Mutations in a minibinder against a ChsH2 OB-fold protein

Our target is a ChsH2 C-terminal OB-fold domain-containing protein from Nevskiaceae.

Here is its sequence: MSEPSAPPISKRRSGQVMGGAFVSDPRCVVKGDKVIGVRCAHCRYPTSPPAPWCPACQHREQVEAEFGPGGTVWASTLVQIPVGRWAPPYAMAYIDLDDGPRVIAHLEAPAILAVGTRVNIVGGDDGDLIVRLA

And here is the 75-residue minibinder we start from: GYDDYEYYIVMARSKDPSLWGSEPPGHLIVSLTDDGLYLKPMKKGNPITLVVSEEPVDIADYFDYDDYEIEYARI

Predicted complex (target, then binder):
């Protein structure tokens, strides 16, 4: 997760999307009320969705792990533009799951939640994680 | 349309926890396609100003890293 969004927005020709090359968002996998990811076998750093190697220590060996359902809103916002299948307004948040990691999610209701609010994972929606007020 | 561009959402929260819960966090939405960027931290209830930039956005121009924690998500 913690890419440096390493460039801030780069200059690219608009509308130029390579077919399979546009697969830029790893899909979340939800099992019940837990999101599936990995922990680094070396430093135990949690990652969801999984990365090819540990973002913290760069070791490749990782073991499957489940995270959730509980977490805390790190920050949230109400999005006013249509992106993909999501029609505005819709709310998104970063969530600090209790045992890690920090994940991006949609809120079930189209309203922001204050930093520090408790939430629970309720499921996935076509690869997007959904959480609601606990 | 909006399908032609990459969008990033930038969320910020104060490093001072006493400010949590009383005001909404700051946020920006940025895109690769327009000439200008008119970004401001959002107050509770304010609409998002969508501005698109053909140049890299320097988030430090909008949030003092001494006072804020920053996260990014592609949307």
């Amino acid at each position: 997760m913690s890419e440096p969004s390493a460039p801030p927005i780069s200059k690219r020709r608009s509308g130029q999307v390579m077919g399979g090359a546009f697969v830029s968002d790893p899909r979340c996998v939800v099992k019940g009320d837990k999101v599936i990811g990995v922990r680094c076998a070396h430093c135990r750093y949690p990652t969801s969705p999984p990365a090819p190697w540990c973002p913290a220590c760069q070791h490749r060996e990782q073991v499957e792990a489940e995270f959730g359902p509980g977490g805390t809103v790190w920050a949230s916002t109400l999005v006013q533009i249509p992106v993909g299948r999501w029609a505005p307004p819709y709310a998104m948040a970063y969530i600090d799951l209790d045992d890690g990691p920090r994940v991006i999610a949609h809120l079930e209701a189209p309203a922001i939640l204050a930093v520090g609010t408790r939430v629970n994972i309720v499921g996935g929606d076509d690869g997007d994680l959904i959480v609601r007020l606990a | 349309g909006y399908d032609d561009y990459e969008y990033y959402i930038v969320m910020a929260r104060s490093k001072d926890p006493s400010l949590w819960g009383s005001e909404p966090p700051g946020h920006l939405i940025v895109s690769l396609t327009d000439d200008g960027l008119y970004l401001k931290p959002m107050k509770k209830g304010n609409p998002i100003t969508l501005v698109v930039s053909e140049e890299p956005v320097d988030i430090a121009d909008y949030f003092d890293y001494d006072d804020y924690e920053i996260e990014y998500a592609r949307i």

Every structure is a computed model, and every effect on binding is predicted from those models rather than measured.

We begin by changing the binder with R13I, and predicted binding is severely impaired. Arg13, on the binder's first strand, lies against the target's Trp74 and Val115, close to the like charge of its Arg102. Isoleucine removes that repulsion, yet the mutant finds no reliable pose. Arginine's reach may be worth more than its charge costs, and the starting design remains the current lead.

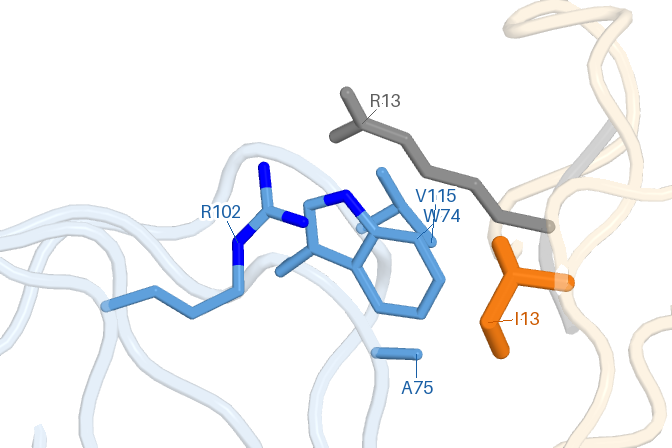
R13I beside target Trp74, Arg102 and Val115, with the old side chain gray, the new one orange and target residues blue. Each close-up shows one of several predicted models, with close polar atoms joined by dashes; the text follows the consensus of the predictions, so the two can differ.

The A73S mutation boosts predicted affinity. Ala73, on the binder's fifth strand, already makes a backbone hydrogen bond to target Tyr94. Serine keeps it and adds a side-chain hydrogen bond to the same residue, a plausible source of the gain. The pose shifts too, so that binder Arg13 leaves target Val115 and bonds to the backbone of target Trp74. This mutant becomes the current lead.

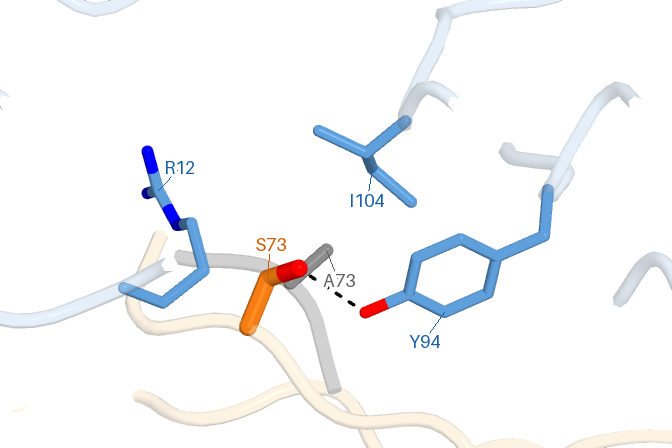
A73S with target Arg12, Tyr94 and Ile104.

Carrying I70L and E71K, the binder is expected to attach less firmly. Its position 70 only grazes target Trp74 with either side chain. Binder Glu71 rests against the target's Trp74, Tyr94 and Arg102, forming a salt bridge with the arginine. Lysine keeps the packing but loses the bridge, which makes charge reversal the likelier cause, although the mutations are not separated. We keep neither.

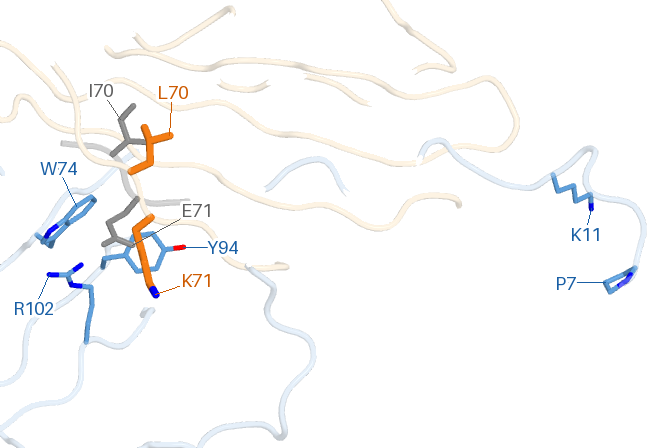
E71K and I70L with target Trp74, Tyr94 and Arg102.

For Y2D, the affinity prediction is a steep decline from the current lead. Tyr2, in the binder's opening loop, leans on target Pro82, and with aspartate there the binder cannot be placed with confidence. Aromatic rings pack well against proline, and a small carboxylate is presumably a poor substitute. Tyr2 stays.

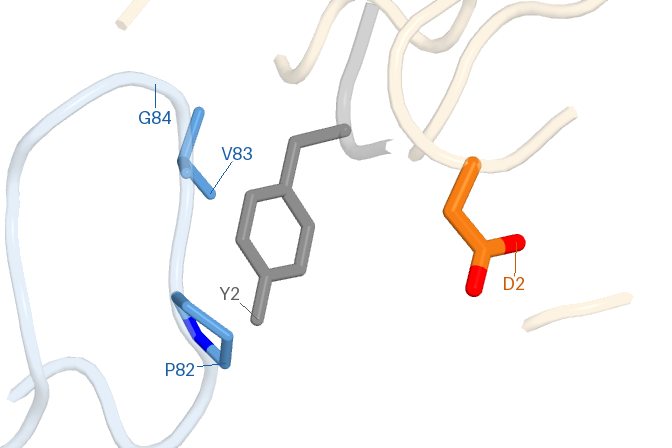
Y2D near target Pro82, Val83 and Gly84.

Following M11N and R13D, the binder is predicted to bind far more weakly. Met11, on its first strand, nestles among target Ala75, Ser76, Thr77, Met92, Ala93 and Tyr94, while its Arg13 holds target Trp74. No convincing pose emerges with the replacements. Both are short and polar, so either could leave this surface uncovered, and we drop the pair.

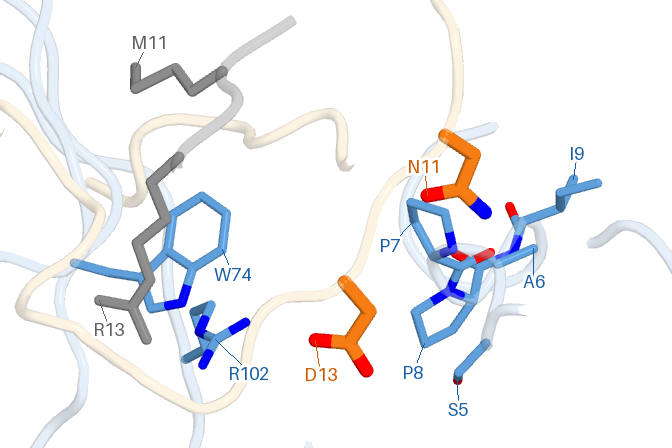
M11N and R13D with target Ser5 through Ile9, Trp74 and Arg102.

Next the binder is changed by W20Y and L28T, and what follows is a large computed loss of binding. Trp20, on the binder's helix, contacts target Val115, whereas Leu28, on its second strand, has no lasting contact with the target. The mutant has no dependable pose, and the old contacts cannot tell us which mutation is responsible. Both are set aside.

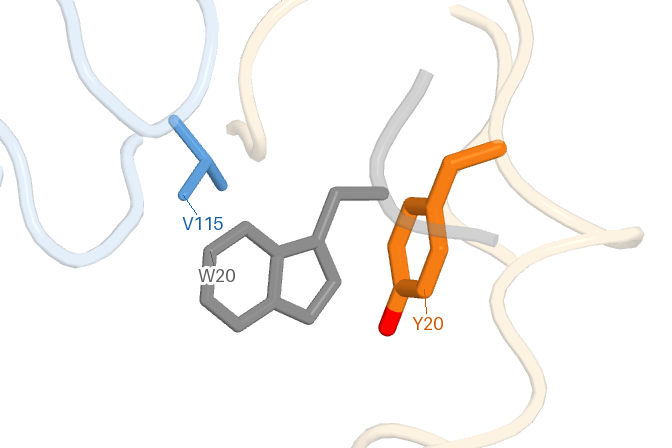
W20Y beside target Val115.

The M11K and R74V mutations badly compromise predicted affinity, leaving no trustworthy pose. Binder Arg74 only brushes target Arg12, while Met11 occupies a largely nonpolar patch on the target's strands. Burying a lysine charge there would probably be costly, though the valine may contribute as well. The current lead stands.

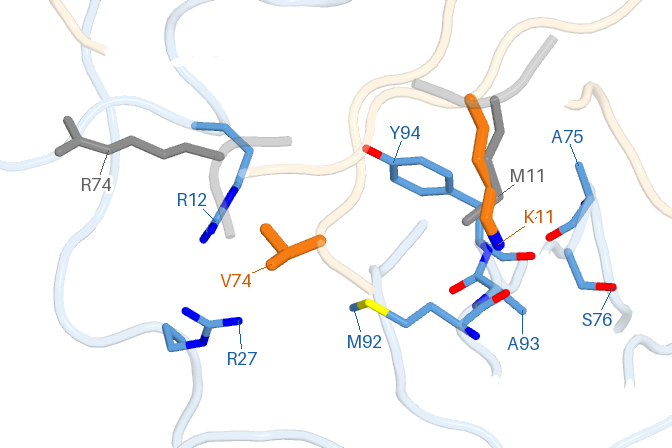
M11K and R74V with target Arg12, Ala75, Met92 and Tyr94.

Carrying W20Y and E69Q, the binder is expected to attach about as firmly as before. Its Tyr20 still meets target Val115, its Gln69 lies on target Trp74 as the glutamate did, and a shift in pose brings its Ile29 onto target Val79. So tyrosine can serve at position 20, at least here, which casts suspicion on L28T in the earlier pair. With no clear gain, we carry neither mutation forward.

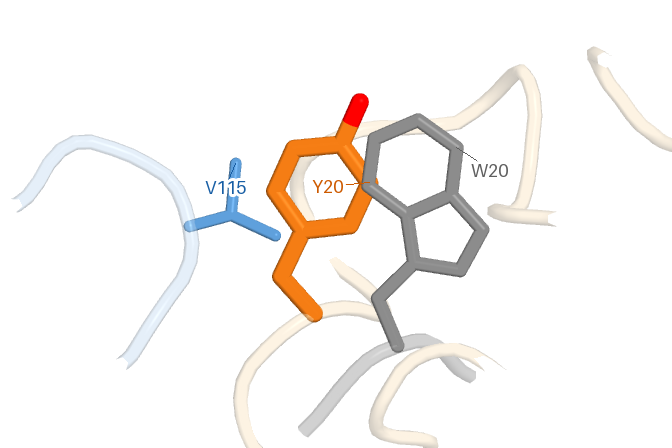
W20Y shown with target Val115.

For Y7L with D34E, computed affinity falls far below the current lead, and the pose becomes uncertain. Tyr7, on the binder's first strand, covers Ile81 and Val83 in a target loop, while binder Asp34 makes no consistent contact. The simplest reading is that leucine cannot replace the broad ring, but the pairing leaves that unproven. We discard both.

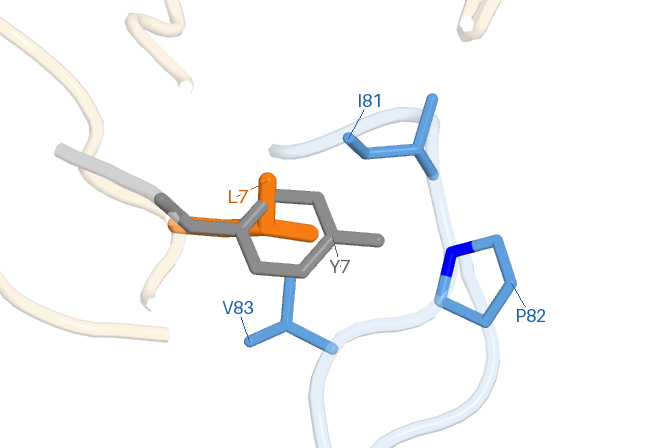
Y7L with target Ile81, Pro82 and Val83.

Following Y7W and M11W, the modelled binder binds more weakly and sits in a different pose. Its Trp7 keeps target Val83 but loses Ile81. Its Trp11 leaves the methionine's patch altogether for the target's Ala51, Pro52, Trp53 and Pro55. The original arrangement seems unable to hold this much added bulk, and the current lead is unchanged.

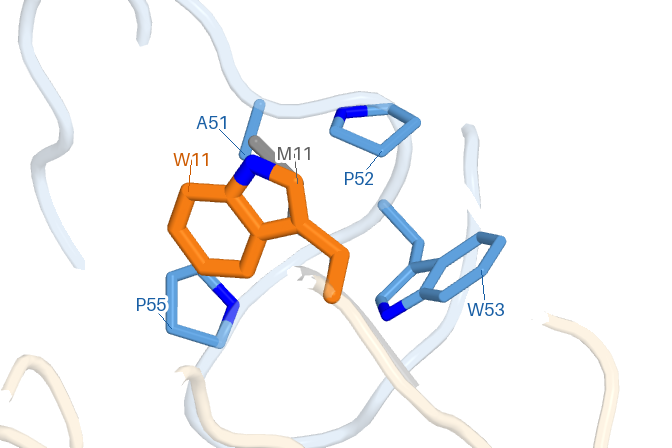
M11W with target Ala51, Pro52, Trp53 and Pro55.

Now the binder is changed by R13G and E69K, and predicted binding is heavily impaired. Both original side chains lie against target Trp74, and without them no credible pose appears. Glycine gives up arginine's packing and hydrogen bond and may loosen the strand, while lysine reverses a charge. The result agrees with R13I, though we cannot apportion the loss. Neither is kept.

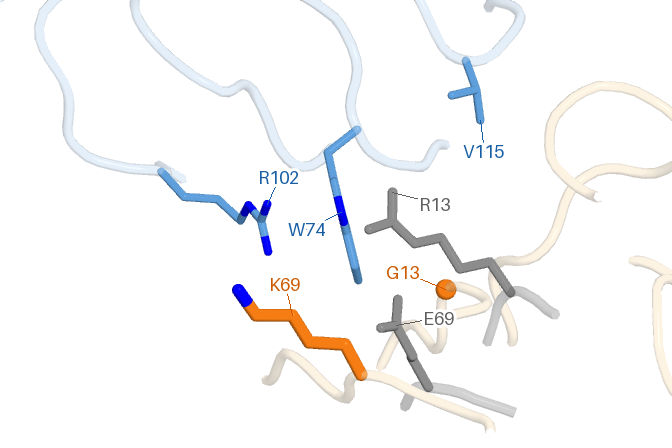
E69K and R13G with target Trp74, Arg102 and Val115.

The M11Q mutation sharply compromises predicted affinity, and the binder has no well-defined placement. Here position 11 changes alone. Glutamine is about as long as methionine but ends in a polar amide, so the patch around target Ala75 and Ala93 appears to need hydrophobic character as well as fit. Met11 stays.

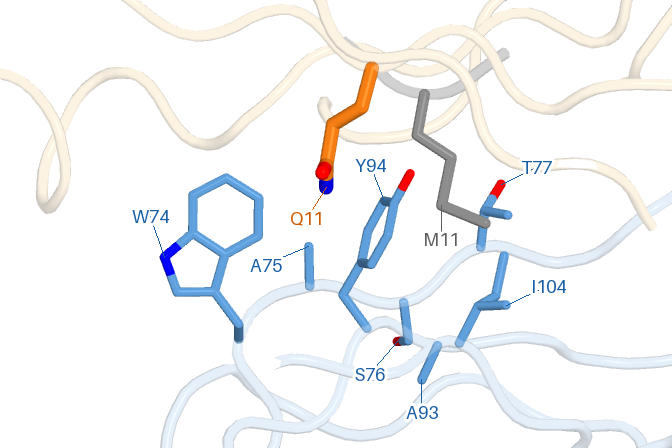
M11Q among target Ala75, Ser76, Thr77, Ala93 and Tyr94.

Carrying Y7F and K40E, the binder is expected to attach more firmly. The pose shifts, but its Phe7 covers target Ile81 and Val83 just as tyrosine did, suggesting that the hydroxyl is dispensable. Position 40, on the binder's third strand, has no stable contact as lysine or glutamate. The contacts do not explain the gain, and both mutations enter the current lead.

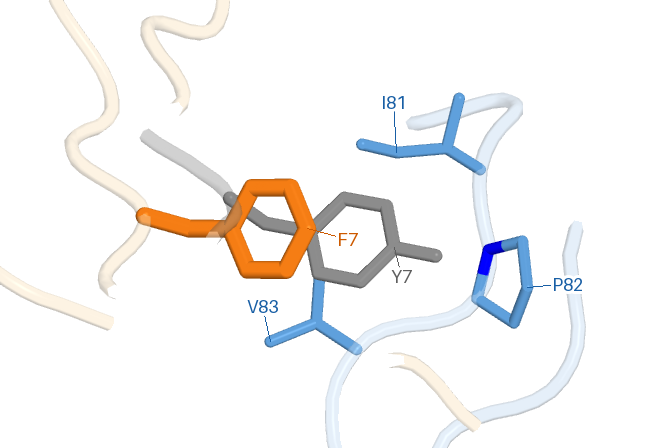
Y7F with target Ile81, Pro82 and Val83.

For L50P with Y72F, the affinity prediction is an improvement over the current lead. Proline gives up the binder loop's glancing touch on target Ile81. Binder Phe72 keeps the backbone hydrogen bond to target Tyr94 but loses tyrosine's packing against target Pro7 and Ile9. As the pose shifts, binder Glu40 reaches target Ile81, while the binder's Ile9 and Val30 part from the target's Met92 and Ile9, respectively. These exchanges offer no clear explanation, and neither mutation can take the credit alone. This mutant becomes the current lead.

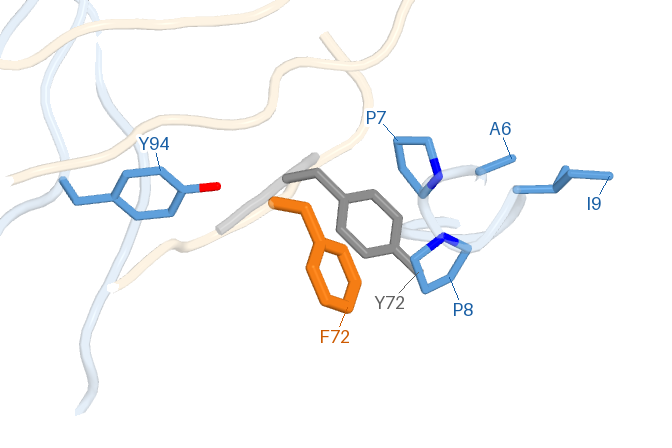
Y72F with target Pro7, Ile9 and Tyr94.

Following I59L and S73E, the binder is predicted to bind much more weakly. Its position 59 makes no regular contact before or after. Its Glu73 keeps the backbone bond to target Tyr94 and presses against Tyr94 and Ile104, but serine's side-chain hydrogen bond is gone. That loss, with a charge beside nonpolar groups, may outweigh new contacts from binder Arg13 to target Val115 and from binder Arg74 to target Ser14. We keep neither mutation.

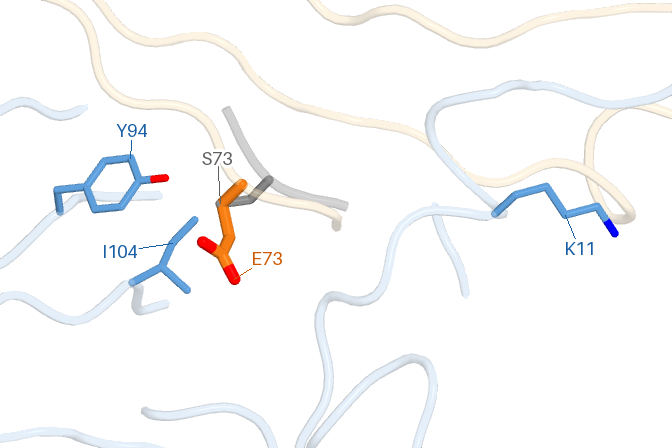
S73E with target Lys11, Tyr94 and Ile104.

The binder is then changed by W20L and V57G, and computed binding suffers greatly. Its Leu20 no longer holds target Val115, although the shifted pose brings binder Pro25 onto that valine and binder Arg74 onto target Asp25. Position 57, in a binder loop, has no persistent contact either way. Leucine may lack the ring's reach, or glycine may make the loop too flexible. The current lead stands.

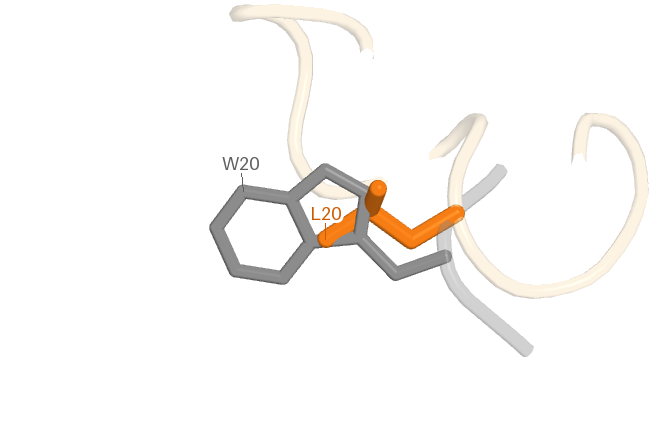
W20L, with no target residue close enough to be drawn.

The P47H and S73W mutations severely compromise predicted affinity, and no reliable pose remains. Pro47, in a binder loop, only skims target Gln80, whereas binder Ser73 bonds to target Tyr94 and lies against Ile104. Tryptophan probably crowds a spot that accepts alanine and serine, though losing the proline could matter too. Both are dropped.

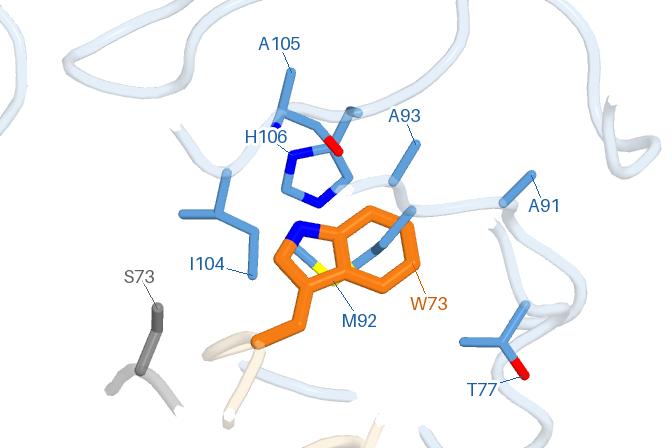
S73W with target Thr77, Met92, Ala93 and Ile104.

Carrying W20D and I59L, the binder is expected to attach far less firmly. Its Asp20 loses target Val115, and although its Leu59 now meets target Ile9 in a shifted pose, that evidently does not compensate. As with leucine at position 20, the valine contact disappears along with the aromatic ring, a plausible cause that neither mutant isolates. We retain the current lead.

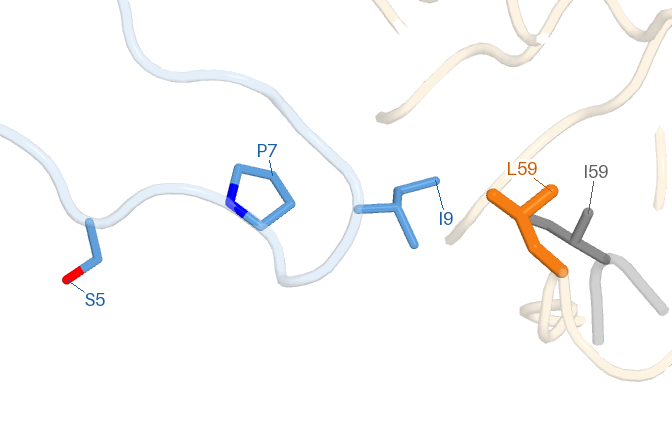
I59L with target Ser5, Pro7 and Ile9.

That brings us to the best design overall, which carries Y7F, K40E, L50P, Y72F and A73S. It is predicted to bind far better than the starting design, and its interface is modelled with confidence.

Its sequence is: GYDDYEFYIVMARSKDPSLWGSEPPGHLIVSLTDDGLYLEPMKKGNPITPVVSEEPVDIADYFDYDDYEIEFSRI

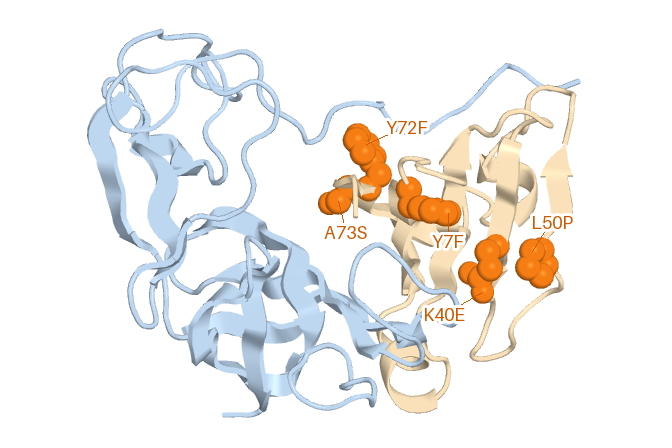
The final complex, with the target pale blue, the binder pale orange and the side chains that differ from the start as orange spheres.

So what does this target want from a binder? The predictions favor a strand whose positions 72 and 73 make backbone hydrogen bonds to target Tyr94, with a small side chain at 73, best of all a serine that adds its own bond. Nearby, they favor Glu71 opposite target Arg102, and the final model also pairs binder Arg74 with target Asp25. On the binder's first strand, they favor a flexible, hydrophobic methionine at 11 and a long arginine at 13 that both packs against target Trp74 and bonds to its backbone.

Around this core, the predictions favor aromatic rings on the binder: tyrosine at 2, phenylalanine or tyrosine at 7 against target Ile81 and Val83, and tryptophan or perhaps tyrosine at 20 against target Val115. Single mutations argue against a polar amide at 11, a short branched residue at 13 and an acid at 2. With less certainty, paired mutations suggest avoiding charge or great bulk at 11 and 73, a positive charge at 71, and the loss of the rings at 7 and 20.